Engineer: A proline in a loop just beyond a helix marks our site on a histidine phosphatase family protein from Pseudonocardiaceae.

The target sequence is: MTVLMIRHGESRANAGSRTTGSATNPLTPLGERQAAHVAQILDHTPDLVVHSPYLRARRTAEPTIARFPTAEVAEWRIEEFTYLGRFHGTPTTAAQRSETVDDYWETADPDYRDDPASESFVDVHARARRFLTDLVESDRRHVVAFTHGMFMRVVVWAIMTGDAVPDSENMRWFYRFRLPSTVPNCSILPLTYSEKTGFRFLSATTAHLPARLRSGGY

The starting binder, a nanobody, is: QVQLQESGGGLVQPGGSLRLSCAASGFFDDDLAESWVRQAPGEGREWVSSISTDDDKTWYADSVKGRFTIARDNVKNTLYLLMDSLKSDDTAVYYCAKKGLDGGKPYETYWGQGTQVTVSS

Analyst: Every structure and outcome here is computed, and none has been tested by experiment. Numbering runs sequentially along each chain, with no antibody scheme. Each candidate mutates the best binder so far, called the parent.

Engineer: What happens with threonine in place of Leu32, in CDR1?

Analyst: Predicted binding is weaker. Leu32 rests against the target's Ile65 and Val73, a hydrophobic patch spanning a helix and a strand. The candidate has no reliable pose, but a shorter, more polar side chain would plausibly cover that patch poorly.

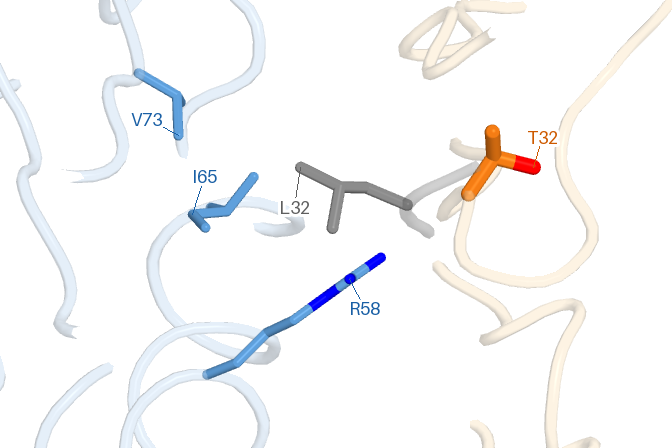
Threonine in place of Leu32 near target Arg58, Ile65 and Val73, with the old side chain gray, the new orange and the target blue. Each close-up shows one of several predicted models, with close polar atoms joined by dashes; a bond that most other predictions lack is treated as absent in the text.

Engineer: And glutamate in place of Leu32, with leucine in place of Lys99 in CDR3?

Analyst: The pair underperforms in silico. Lys99 shares that patch and hydrogen-bonds to the target backbone at Pro69 and Ala71, which a leucine side chain cannot do. Glutamate would also bring charge to a nonpolar surface. Without a dependable structure, either could be responsible.

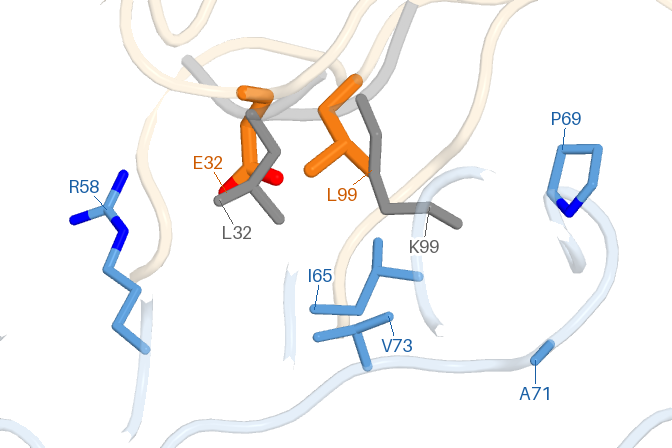
Glutamate at 32 and leucine at 99, with target Ile65, Pro69, Ala71 and Val73.

Engineer: What about threonine in place of Leu32 and arginine in place of Lys99?

Analyst: That is expected to reduce affinity, and its placement is uncertain. Arginine keeps the positive charge but does not rescue Thr32.

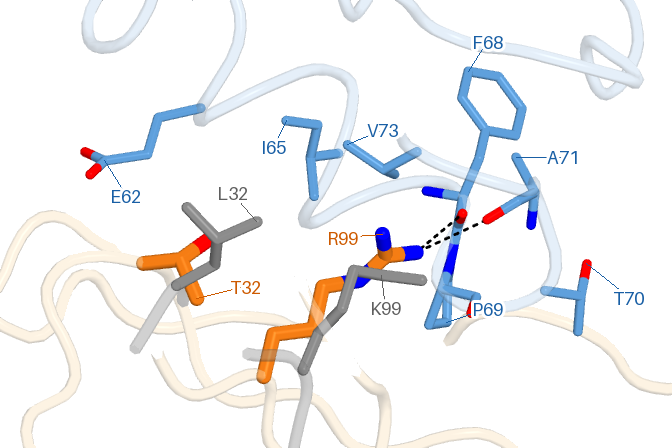
Threonine at 32 and arginine at 99, with target Ile65, Pro69, Ala71 and Val73.

Engineer: Aspartate in place of Leu32, alone?

Analyst: It is computed to be unfavorable. No clear binding mode emerges, though burying a carboxylate against the target's Ile65 and Val73 would probably cost hydration with nothing in return.

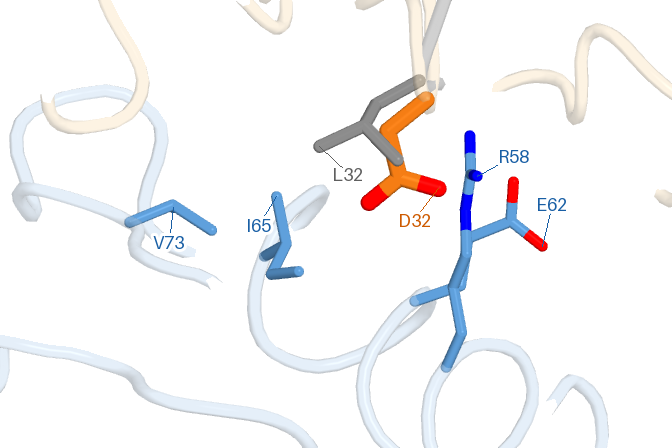
Aspartate in place of Leu32, near target Glu62, Ile65 and Val73.

Engineer: How about alanine in place of Leu32 and threonine in place of Tyr107, in CDR3?

Analyst: Predicted binding is reduced, with no trustworthy pose. Tyr107 hydrogen-bonds to the target's His51 and lies against Val73 and Ala74. Both mutations shrink contacting side chains, and this candidate cannot separate their effects.

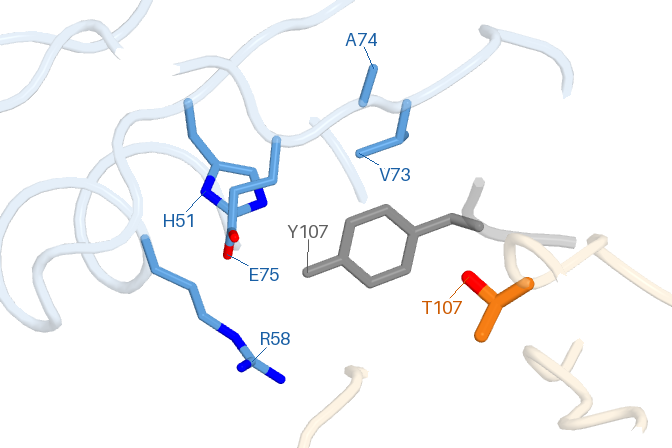
Threonine in place of Tyr107, near target His51, Val73 and Ala74.

Engineer: Serine in place of both Asp31 and Leu32?

Analyst: This underperforms in silico and cannot be placed reliably. Asp31 bonds to the target's Arg58 through its own backbone, which serine retains, so losing leucine is the likelier cause.

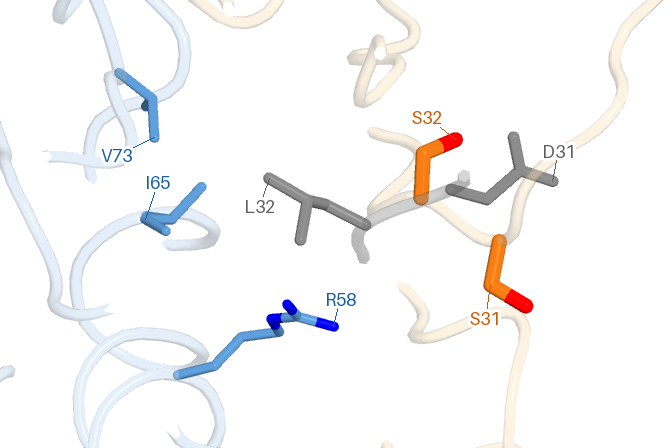
Serines at 31 and 32, with target Arg58, Ile65 and Val73.

Engineer: What of isoleucine in place of Ser50 in CDR2, with tryptophan in place of Pro106 in CDR3?

Analyst: Predicted binding is weaker. Ser50 sits against the target's Ala66 and hydrogen-bonds to its backbone, while Pro106 only grazes target Val73. Isoleucine lacks the hydroxyl, and either larger residue might crowd the interface, but the pose is too uncertain to tell.

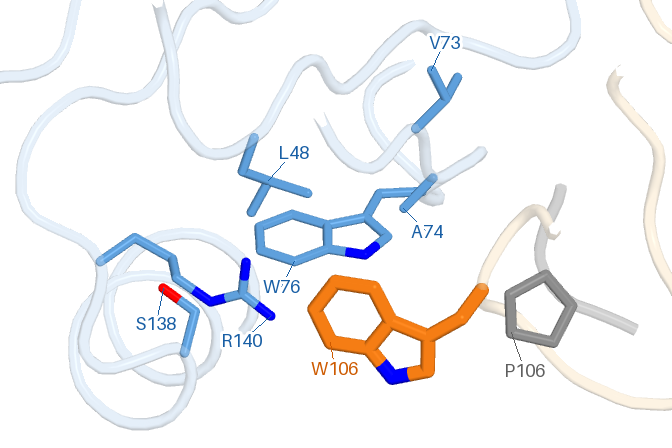
Tryptophan in place of Pro106, near target Leu48, Val73, Ala74 and Trp76.

Engineer: And threonine in place of Tyr107 by itself?

Analyst: It outperforms the starting design in silico and becomes the parent. Thr107 makes no lasting contact, but the binder's Pro106 now rests on target Val73, while its Ala97 and Thr109 engage target Pro69. A few contacts go, including the bond from Asp31. Removing the ring may let CDR3 settle closer. This also points to Ala32 as the liability in the earlier pairing.

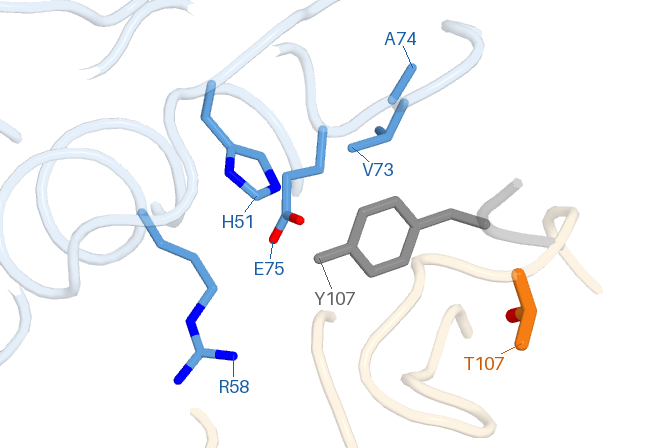
Threonine in place of Tyr107, beside target His51, Val73 and Ala74.

Engineer: Now leucine in place of Ser50, with tryptophan in place of Pro106?

Analyst: Predicted binding is far weaker, and no convincing complex forms. The mutations remove the hydroxyl that bonds to target Ala66 and the proline now seated on target Val73. Both candidates with Trp106 also alter position 50, so the blame stays unassigned.

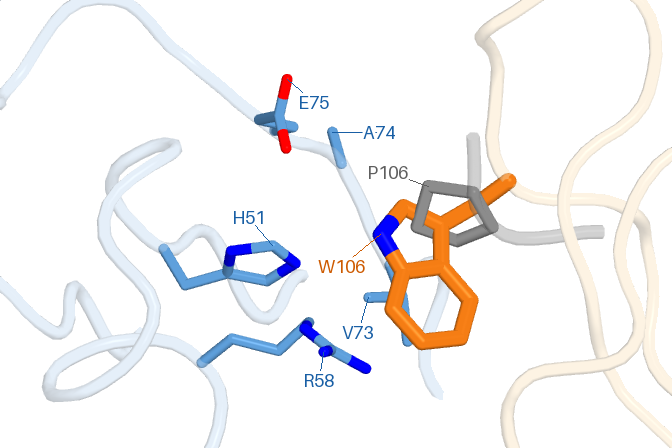
Tryptophan in place of Pro106, near target His51, Val73 and Glu75.

Engineer: Arginine in place of Lys57 in CDR2, and serine in place of Glu108 in CDR3?

Analyst: Predicted binding is improved, and both carry forward. Arg57 keeps lysine's salt bridge to the target's Glu32, though it approaches the like-charged Arg59. Neither residue at 108 holds a steady contact, so the contacts do not explain the gain.

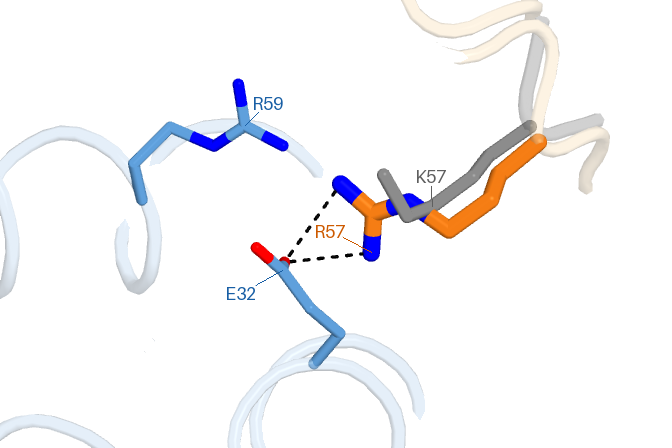
Arginine in place of Lys57, with target Glu32 and Arg59.

Engineer: What about phenylalanine in place of Ser52 in CDR2, and serine in place of Gly104 in CDR3?

Analyst: Together they are expected to enhance affinity, giving a new parent. Ser52 has no stable partner, whereas Phe52 lies across Glu62, Ile65 and Ala66 of the target helix. Position 104 goes from brushing target Glu75 to a backbone hydrogen bond with Trp76. The pose shifts, so the binder's Ala33 and Ser35 leave target Ala66 and its Asp54 gains a salt bridge to target Arg58. Burying the ring plausibly helps, but neither mutation is isolated.

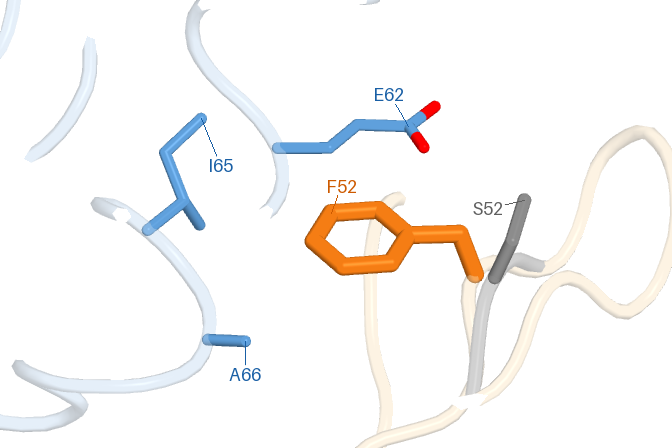
Phenylalanine in place of Ser52, with target Glu62, Ile65 and Ala66.

Engineer: And tyrosine in place of Phe52?

Analyst: It is computed to be strongly unfavorable. Of the three target contacts, tyrosine keeps only Glu62. The binder's Leu32 also loses target Ile65, and its Asp54 loses both salt bridges. The added hydroxyl probably fits poorly on this nonpolar surface and displaces the ring.

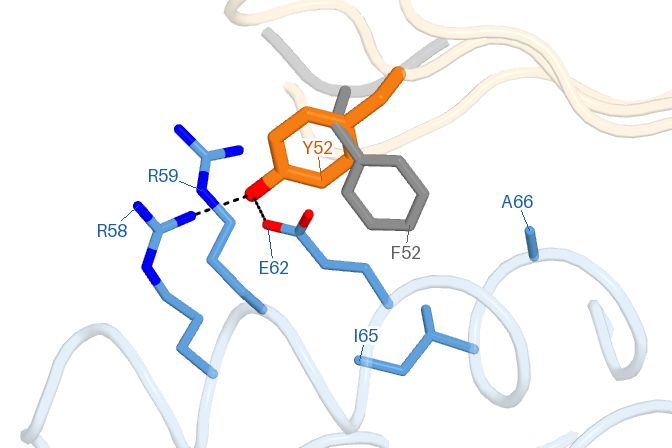
Tyrosine in place of Phe52, near target Glu62, Ile65 and Ala66.

Engineer: Glutamate in place of Arg57, with arginine in place of Ser108?

Analyst: Predicted binding is sharply reduced, with no credible pose. In the parent, Arg57 pairs with target Glu32 and Glu62, and Ser108 now hydrogen-bonds to target Glu72. Reversing the charge at 57 could turn attraction into repulsion, though bulk at 108 may contribute.

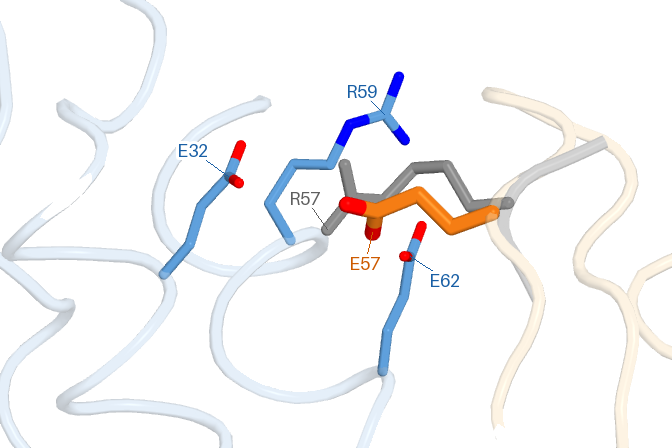
Glutamate in place of Arg57, with target Glu32, Arg59 and Glu62.

Engineer: How does leucine in place of Gly103, in CDR3, fare?

Analyst: It underperforms badly in silico. Glycine's backbone-to-backbone hydrogen bond with target Glu75 disappears, and the binder's Leu101 lifts off target Val73 and Ala74. Glycine allows backbone angles that other residues resist, which this loop may need to meet the strand.

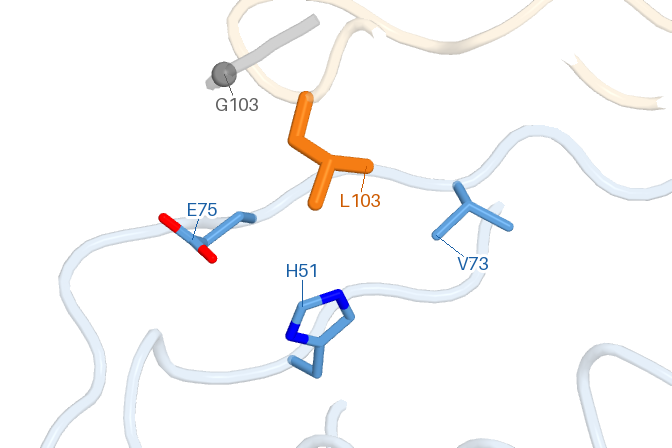
Leucine in place of Gly103, near target His51, Val73 and Glu75.

Engineer: Valine in place of Ala33, in CDR1?

Analyst: Predicted binding is essentially unchanged, so the parent stays. Alanine has no steady contact, and valine just reaches target Ile65, while the binder's Leu32 and Lys99 lose their hold on that residue. Gains and losses seem to cancel.

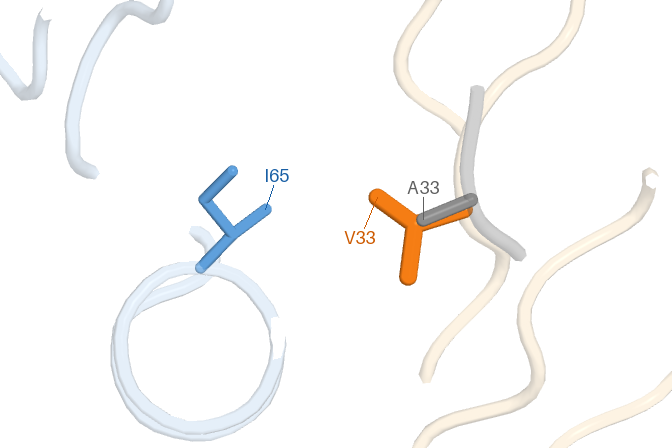
Valine in place of Ala33, beside target Ile65.

Engineer: Tryptophan in place of Asp54, in CDR2?

Analyst: That is expected to reduce affinity greatly. Aspartate forms salt bridges with the target's Arg58 and Arg59, despite the nearby Glu62. Tryptophan leans on Arg58 and Glu62 instead, apparently a poor substitute for charge pairing.

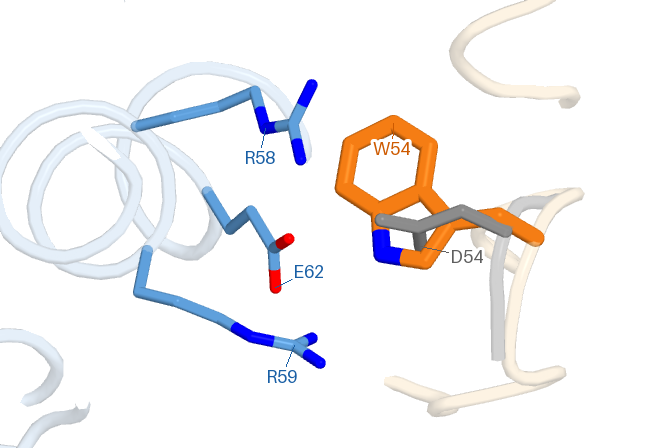
Tryptophan in place of Asp54, with target Arg58, Arg59 and Glu62.

Engineer: What about valine in place of Phe52 and phenylalanine in place of Arg57?

Analyst: Predicted binding is much weaker, and the pose is unresolved. Valine is probably too short to cover the helix, and phenylalanine cannot form salt bridges with the target's glutamates. Either loss could matter.

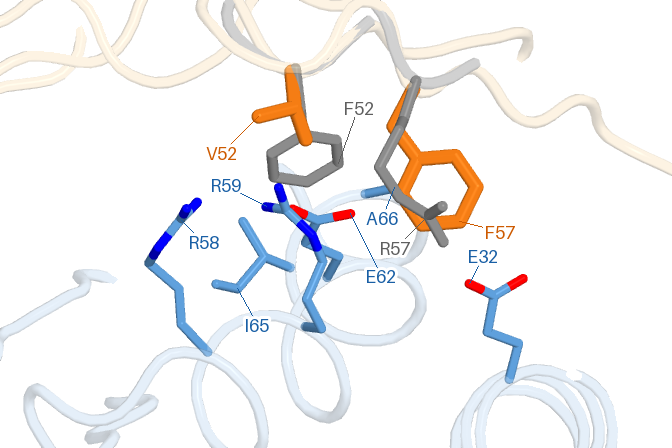
Valine at 52 and phenylalanine at 57, with target Glu32, Glu62, Ile65 and Ala66.

Engineer: And glutamate in place of Asp55, in CDR2?

Analyst: It is computed to be favorable and is kept. Both acids pair with target Arg59, but the longer one may give the loop more freedom. The binder's Trp59 gains packing and a hydrogen bond with target Glu62, while the losses include the bridge from Asp54 to target Arg58.

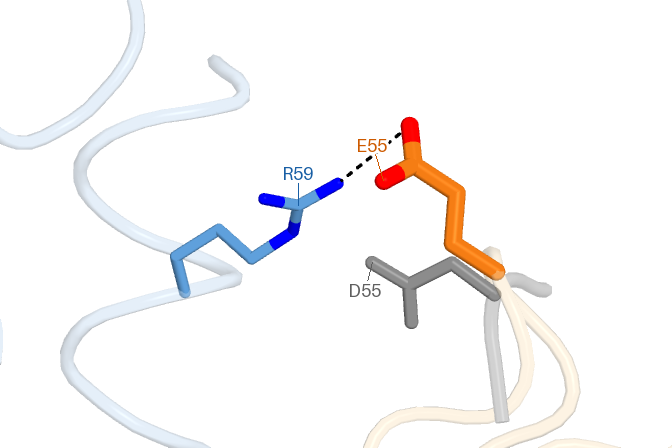
Glutamate in place of Asp55, beside target Arg59.

Engineer: Which design comes out best overall?

Analyst: This one, with predicted binding far stronger than at the start and a confidently modeled interface. It carries Phe52, Glu55, Arg57, Ser104, Thr107 and Ser108.

Its sequence is: QVQLQESGGGLVQPGGSLRLSCAASGFFDDDLAESWVRQAPGEGREWVSSIFTDEDRTWYADSVKGRFTIARDNVKNTLYLLMDSLKSDDTAVYYCAKKGLDGSKPTSTYWGQGTQVTVSS

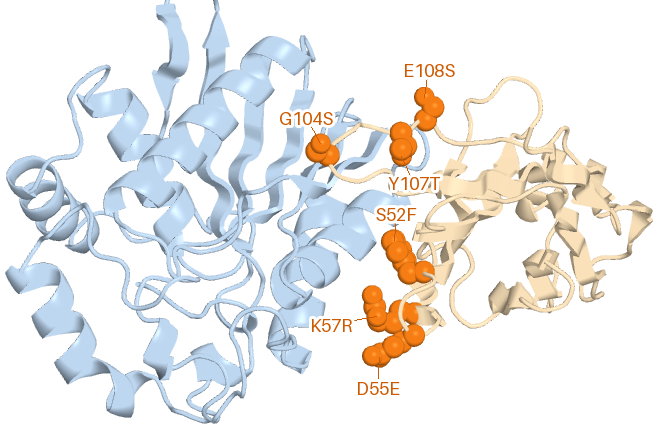
The final complex, with the target pale blue, the binder pale orange and the mutated side chains as orange spheres.

Engineer: So what does this target want from a binder?

Analyst: The predictions favor hydrophobic cover for the target's Ile65, Ala66 and Val73, supplied by the binder's Leu32, Phe52 and Trp59. Framework residues Val37, Trp47 and Trp111 surround target Pro69, and the binder's Lys99 bonds to that loop's backbone. In CDR2, they favor acids at 54 and 55 facing target Arg59, and a positive residue at 57 near target Glu62. In CDR3, they favor glycine at 103 and threonine over tyrosine at 107, with backbone bonds to the target strand.

They disfavor polar residues at 32, a hydroxyl on the ring at 52, and bulky hydrophobic residues at 54 or 103. Enlarging 50 and 106 together also looks best avoided.